# Reading a nanobody interface with a bacterial antidote protein

The target is a bacterial addiction module antidote protein, the antitoxin of a toxin–antitoxin pair. The site is a mostly helical surface where hydrophobic and aromatic side chains lie beside acidic ones.

Target sequence: MKDRSHDEAMAELFKEDPAFAAEYLNQLLLDGEPADLLVALRQMAQARGGVRAIAKETELNANQLYRTLSPQGNPELRSLSAVLKALGLRLAVQPVGQHHATA

Starting nanobody sequence: QLQLVESGGGLVQAGGSLRLSCTASGRGIALGWFRQGPGKEREFVASIFVRSGNTYYADSVKGRFTISRDNAKNTLYLQMNSLKSEDTAVYYCAKIFGPSDPDLDDYYDGYIVWGKGTRVTVSS

Structure prediction before any mutation:
Amino acid sequence: MKDRSHDEAMAELFKEDPAFAAEYLNQLLLDGEPADLLVALRQMAQARGGVRAIAKETELNANQLYRTLSPQGNPELRSLSAVLKALGLRLAVQPVGQHHATA
Amino acid sequence: QLQLVESGGGLVQAGGSLRLSCTASGRGIALGWFRQGPGKEREFVASIFVRSGNTYYADSVKGRFTISRDNAKNTLYLQMNSLKSEDTAVYYCAKIFGPSDPDLDDYYDGYIVWGKGTRVTVSS
């Protein structure tokens, strides 16, 4: 059964535990569609006062950022990096097809 | 959508132990436990990622609580040791989905599905 506060609970979980947020995003990038990442970033922004608060912190246009973080959005790399940094996160790359192992 | 069913709650003395369980079928990105104490908002307790098995804990329970999963029984567990009066709460099992999770037909936003909760009371 869907809880009426499910979006609010996700936003609080992302704010409370950045390591959880990072792993959730990484799982979406491994298995999900690009739109999943954008939706998750929007949820994380809700924990920080919404997309407008993130836009103000990064000095980006708020209306454009809101549309860019929609399922149909296609953020420029600089905008994505700025949003991630405002959320306390950073892009990283790993080899494809490997593997999980880090020692 | 399937409803998560928690069990194992009850009255226990401080310093004691209790194990909660939750039947959770299907797959999500992560499973977890939240709790709501008297007069408080619901707060995170522990989570386990389905694919990696990585676990995350609130600072208040670290070292005392262990989240685990038995895939053969589709059951999520929370082992609670060294219980304190401040652990008194209704505990909720949760399944955390991604926006395109196949178990959530046509959903595009990420989701948490909650159980009805099980009450844990820790007495001194």

Numbering is sequential along each chain, not by an antibody scheme. All structures and effects described here are model-based predictions, untested by experiment.

At the start, binder I29 in CDR1, F49 in CDR2 and I96 in CDR3 gather around target Y24. Binder S52, N54 and Y56 hydrogen-bond to target E23, R51 pairs with target D31, and S100 bonds to target D36. Each mutant is built from and compared with the template, the best design so far.

## S47R + S100D + Y107L

What happens when two serines gain charges and a CDR3 tyrosine becomes leucine?

Result: S47R + S100D + Y107L is predicted to be severely damaging, leaving no reliable pose. In the template, binder S47 lies against target F20, S100 bonds to target D36, and Y107 has no consistent partner. Arginine may crowd the aromatic ring, and aspartate may repel D36.

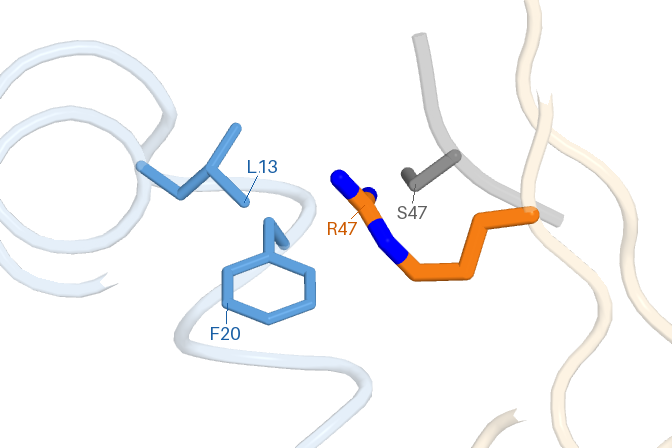
Binder S47R near target L13 and F20, with the old side chain gray, the new one orange and target residues blue. Here and below, any dashes link polar atoms that lie close in one sampled model; the text counts only contacts that most of the models share.

## Y107L + Y111L

How do leucines compare with two CDR3 tyrosines?

Result: Y107L + Y111L is predicted to be advantageous and becomes the template. Binder position 111 trades packing on target H6 for M10, while L107 grazes target K2. Leucine plausibly suits methionine's flexible, nonpolar side chain, though neither mutation is tested alone.

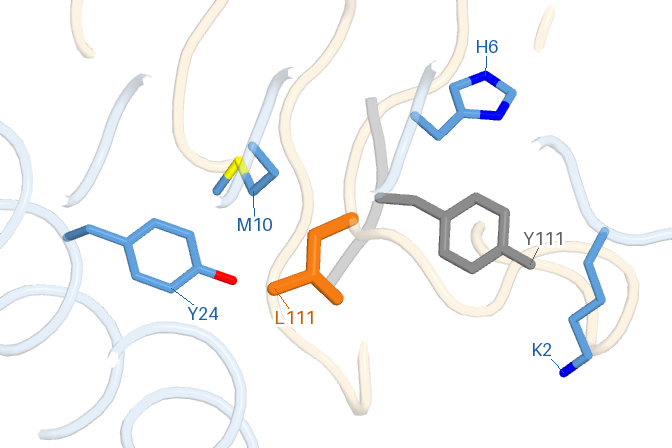
Binder Y111L with target K2, H6, M10 and Y24.

## A30S + Y56W + L111F

What do a CDR1 hydroxyl and two larger side chains do?

Result: A30S + Y56W + L111F is predicted to destabilize the complex greatly, and the binder cannot be placed confidently. Binder A30 had skimmed target F20, and L111 had rested on target M10. Tryptophan removes the Y56 hydroxyl that bonds to target E23 and may fit poorly against A19 and F20, but the cause remains uncertain.

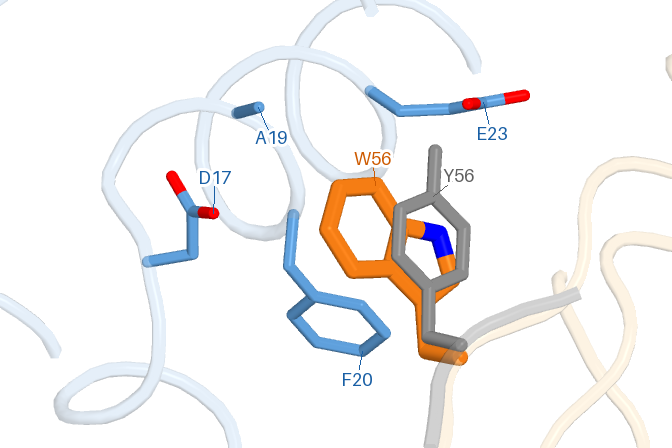
Binder Y56W with target D17, A19, F20 and E23.

## S52H + L111W

How does the interface respond to histidine in CDR2 and tryptophan in CDR3?

Result: S52H + L111W is predicted to be harmful. Binder W111 reaches beyond target M10 to F14, Y24, V39, A40 and Q43. However, binder positions 52 and 54 both lose their hydrogen bonds to target E23. Broader packing apparently does not make up for a disturbed polar network.

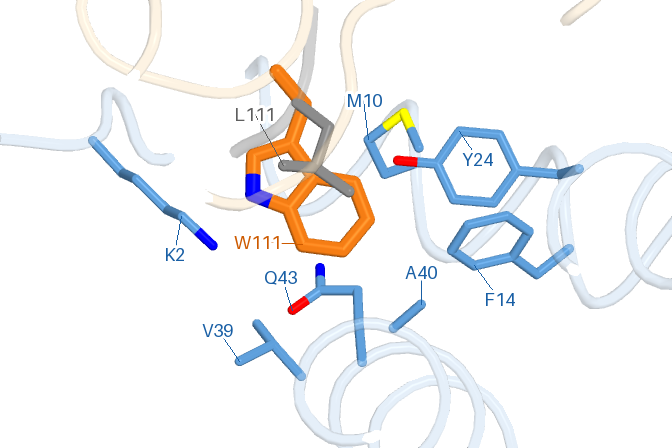
Binder L111W among target M10, F14, Y24, V39, A40 and Q43.

## L107Y + Y108N + L111T

What if tyrosine returns to 107 while two nearby CDR3 residues become small and polar?

Result: L107Y + Y108N + L111T is predicted to be tolerated, and the template stays. Binder T111 only brushes target M10, Y24 and Q43, Y107 has no consistent partner, and position 108 exchanges a faint contact with target K2 for one with M1. Leucine's packing on M10 seems dispensable.

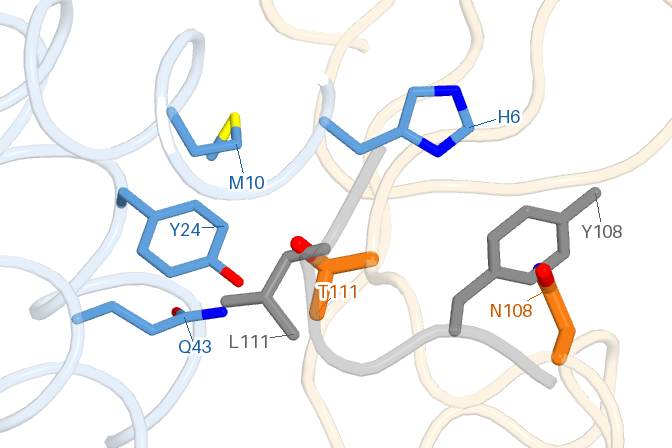
Binder L111T + Y108N with target H6, M10, Y24 and Q43.

## P99Y + Y108W + V113I

What does extra bulk along CDR3 do?

Result: P99Y + Y108W + V113I is predicted to be damaging. Binder P99 nestles against target L28, D36 and V39, whereas tyrosine keeps only D36. Binder W108 picks up target A35, D36 and V39, and I113 makes no lasting contact, but I96 loses target Y24. Compact, rigid proline may seat this loop better.

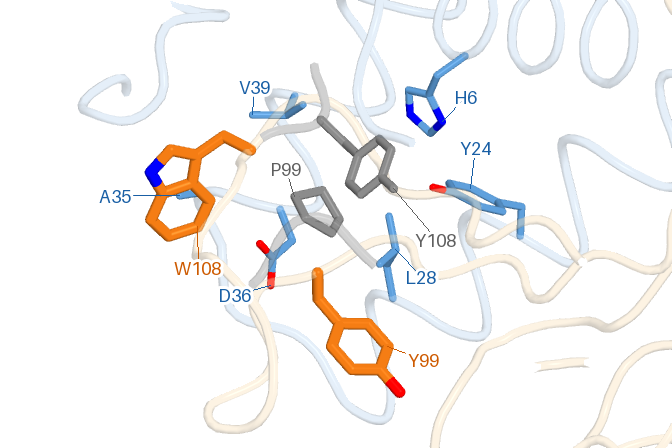
Binder P99Y + Y108W with target Y24, L28, A35, D36 and V39.

## S52T + G98P

What follows from branching a CDR2 serine and stiffening CDR3?

Result: S52T + G98P is predicted to be harmless, but is not carried forward. Binder T52 retains a hydroxyl and the bond to target E23, which histidine lost. Like glycine, binder P98 sits loosely by target Y24 and L28, and it also approaches D36.

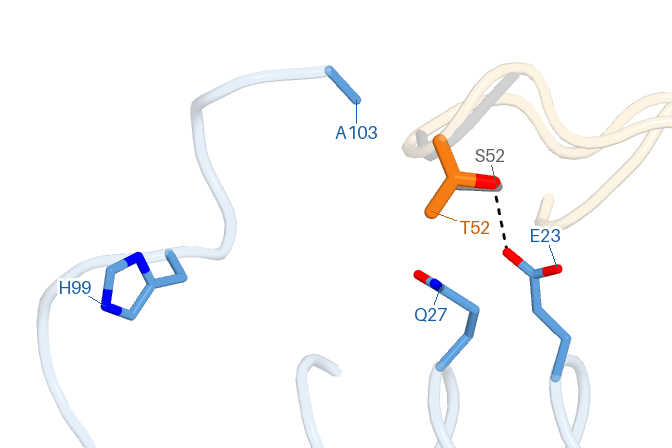
Binder S52T with target E23, Q27, H99 and A103.

## R51K + G110H

How do a different positive residue in CDR2 and a histidine in CDR3 fare?

Result: R51K + G110H is predicted to be neutral, so the template stands. Binder K51 preserves the salt bridge to target D31, suggesting that either positive side chain serves. Binder H110 packs against target D3 and H6 and bonds to D7, a gain perhaps offset by binder S100 losing its backbone bond with target D36.

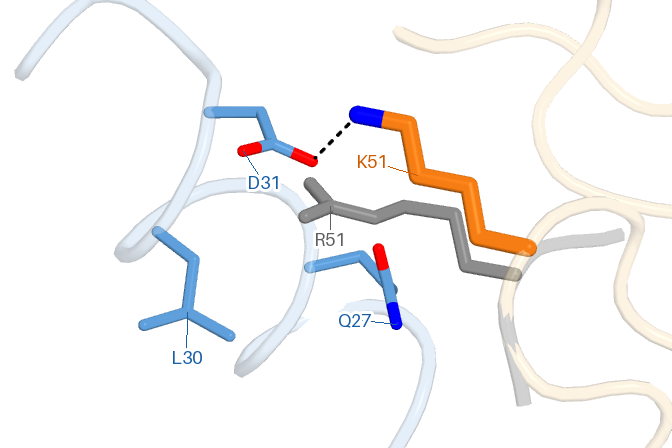
Binder R51K with target Q27, L30 and D31.

## F97L + L111T + I112V

What happens when three CDR3 side chains shrink?

Result: F97L + L111T + I112V is predicted to stabilize the complex and becomes the template. Binder L97 keeps the backbone hydrogen bond with target Y24, which needs no ring at 97. Binder T111 gives up packing on target M10, while V112 keeps M10 but leaves A9. Binder framework residue R42 now bonds to target H6. Smaller side chains may let the framework settle closer, though no single mutation can take the credit.

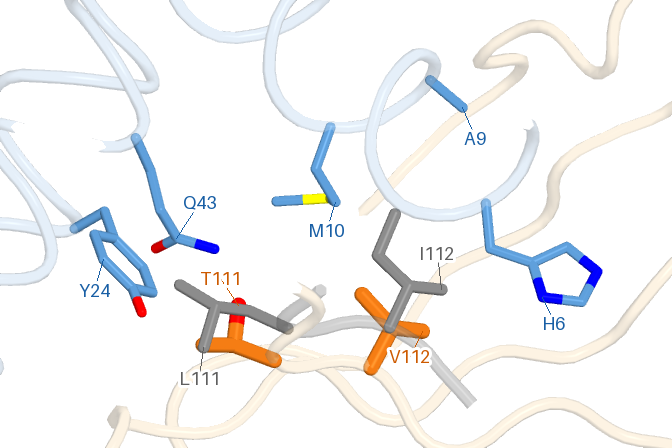
Binder I112V + L111T with target H6, A9, M10, Y24 and Q43.

## I96F + P99H

How do aromatic rings behave at two CDR3 packing positions?

Result: I96F + P99H is predicted to be tolerated, without replacing the template. Binder F96 adds target L13 to its contacts with M10, F20 and Y24. Binder H99 merely grazes target D36, and L97 loses its bond to target Y24. Gains at 96 may balance the loss of proline's packing.

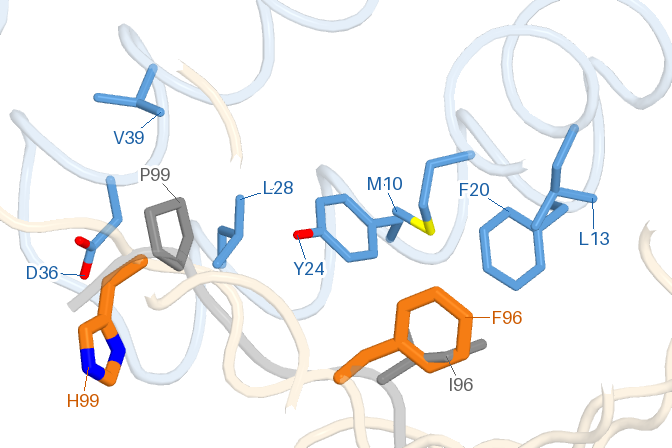
Binder I96F + P99H with target M10, L13, F20, Y24, L28, D36 and V39.

## G98A + L107Y

What do a methyl group at 98 and a restored tyrosine at 107 change?

Result: G98A + L107Y is predicted to be helpful and becomes the template. Binder A98 lightly meets target Y24, L28 and D36, Y107 skims target V39, and Y108 gains packing on target P71. These modest changes do not clearly explain the improvement; an effect on CDR3 shape is possible.

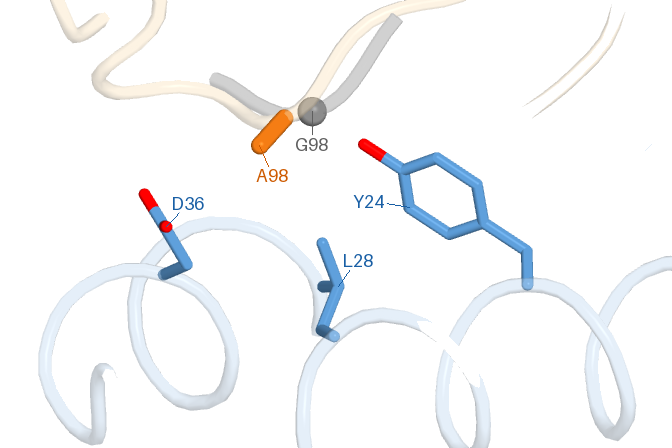
Binder G98A with target Y24, L28 and D36.

## I29E + P99G + V112Y

What if three nonpolar contacts become charged, flexible and aromatic, respectively?

Result: I29E + P99G + V112Y is predicted to be very harmful, with no dependable pose. Binder I29 had covered target Y24, Q27 and L28, where burying a charge is probably costly. Glycine also removes proline's packing surface, and tyrosine at 112 may crowd target M10.

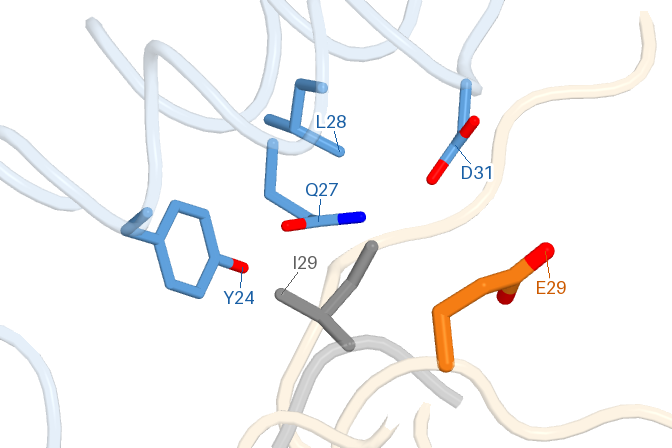
Binder I29E with target Y24, Q27, L28 and D31.

## F49Y + S100K

How does the site receive an added hydroxyl in CDR2 and a lysine in CDR3?

Result: F49Y + S100K is predicted to destabilize the complex sharply, and the binder shifts position. Binder Y49 bonds to the backbone of target F20 and Y24 but loses packing on Q27. Binder K100 forfeits serine's bonds to target D36 and finds no stable partner. An opposite charge nearby does not guarantee a salt bridge.

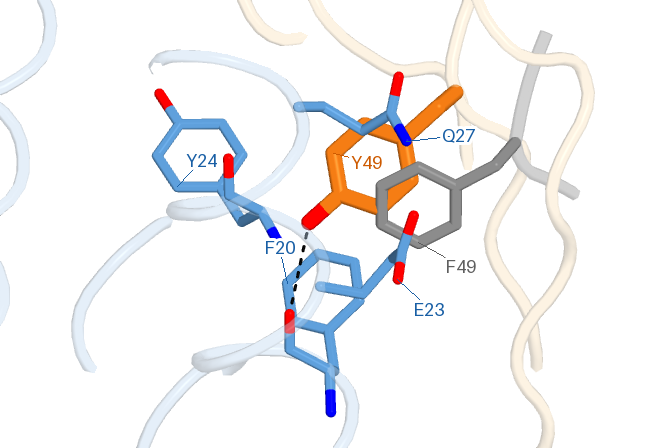
Binder F49Y with target F20, E23, Y24 and Q27.

## S47F + Y56F

What do phenylalanines on either side of CDR2 do?

Result: S47F + Y56F is predicted to be damaging. Binder F47 turns a faint contact with target F20 into packing. Binder F56 still lies against target A19 and F20 but cannot hydrogen-bond to E23. That loss may outweigh the added hydrophobic contact.

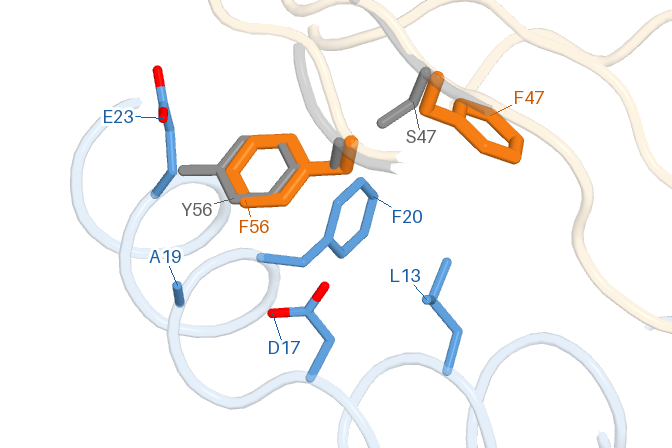
Binder Y56F + S47F with target L13, A19, F20 and E23.

## F49R + N54R + L97D

What happens when three interface residues take on charges?

Result: F49R + N54R + L97D is predicted to be highly damaging, and no convincing pose emerges. Binder F49 had packed across target F20, E23, Y24 and Q27, while N54 and L97 had bonded to target E23 and Y24, respectively. Despite the nearby acid, this aromatic patch probably accommodates buried charges poorly.

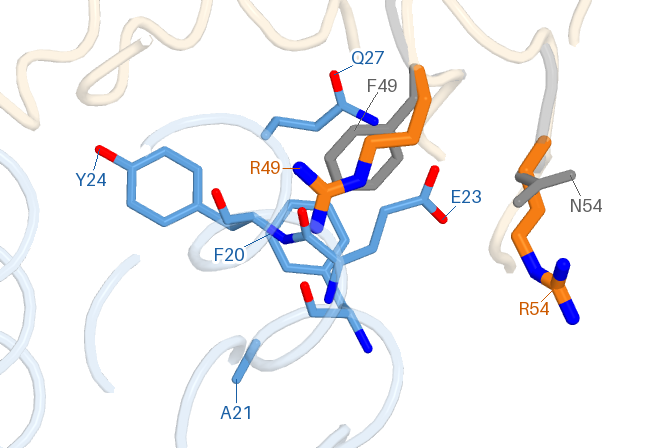
Binder F49R + N54R, laid onto the template's pose, with target F20, E23, Y24 and Q27.

## F49R + Y107M + D109E

How does arginine at 49 fare alongside methionine and glutamate in CDR3?

Result: F49R + Y107M + D109E is predicted to be severely harmful, again without a reliable pose. In the template, binder Y107 brushes target V39 and D109 makes a backbone bond with target K2. F49R, shared with the previous mutant, is the likeliest cause, although it is never isolated.

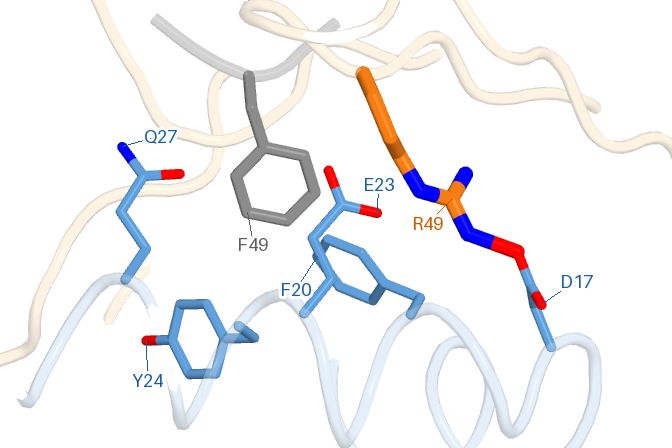
Binder F49R with target D17, F20, E23, Y24 and Q27.

## R51T + S52K + A98S

What if CDR2's positive charge moves along by one residue and 98 gains a hydroxyl?

Result: R51T + S52K + A98S is predicted to destabilize the complex. Binder K52 forms a salt bridge with target E23 and meets target H99, but binder N54 and Y56 lose their bonds to E23. Binder T51 gives up the bridge to target D31, while S98 keeps alanine's light contacts. The new ion pair seems a poor trade for the original network.

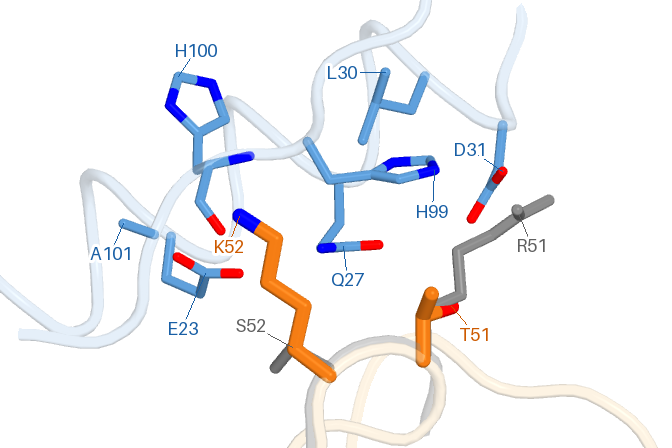
Binder R51T + S52K with target E23, Q27, D31 and H99.

## Y56M + A98Y + P99W

What comes of methionine at 56 and adjacent large rings in CDR3?

Result: Y56M + A98Y + P99W is predicted to be strongly damaging, with an altered pose. Binder Y98 lies on target L28, and W99 leaves proline's site for target F14, Y24 and Q43. Binder M56 cannot keep the bond to target E23, and S100 loses its backbone bond with target D36. The rings may push the loop out of place.

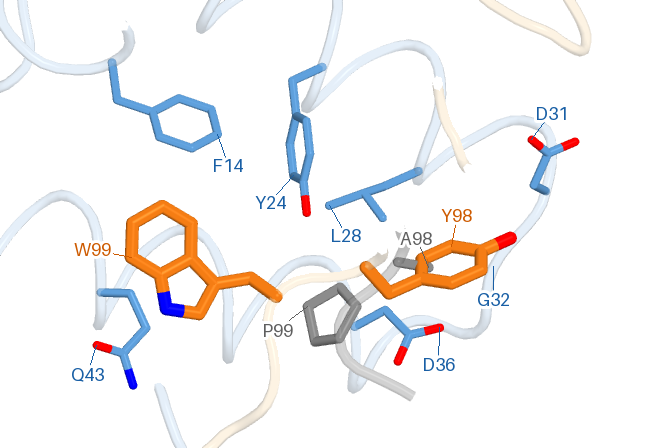
Binder P99W + A98Y with target F14, Y24, L28, D36 and Q43.

## The final design and what the target wants

The best design is the G98A + L107Y mutant, which differs from the start by F97L + G98A + Y111T + I112V. It is predicted to be far better than the starting nanobody, with moderate confidence in its modelled interface.

Final sequence: QLQLVESGGGLVQAGGSLRLSCTASGRGIALGWFRQGPGKEREFVASIFVRSGNTYYADSVKGRFTISRDNAKNTLYLQMNSLKSEDTAVYYCAKILAPSDPDLDDYYDGTVVWGKGTRVTVSS

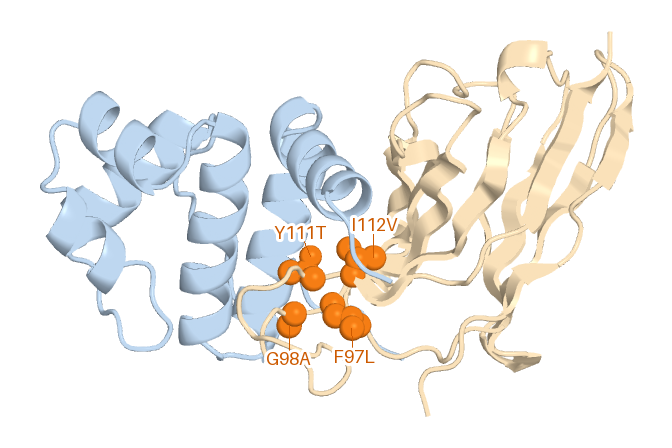
The final complex, with the target pale blue, the binder pale orange and side chains that differ from the start as orange spheres.

The predictions favor a nonpolar core, with binder I29, F49 and I96 covering the patch formed by target M10, F20, Y24 and L28, and compact P99 against target L28 and V39. Around it, they favor well-placed polar groups: serine or threonine at binder 52 joining N54 and Y56 at target E23, arginine or lysine at 51 for target D31, and S100 for target D36. Modest side chains appear to suit binder 97, 98, 111 and 112.

Because the mutations come in groups, these preferences are inferences. The predictions argue against charging the hydrophobic core, crowding 98 and 99 with large rings, or trading the hydrogen bonds to target E23 and D36 for extra packing or a new charge.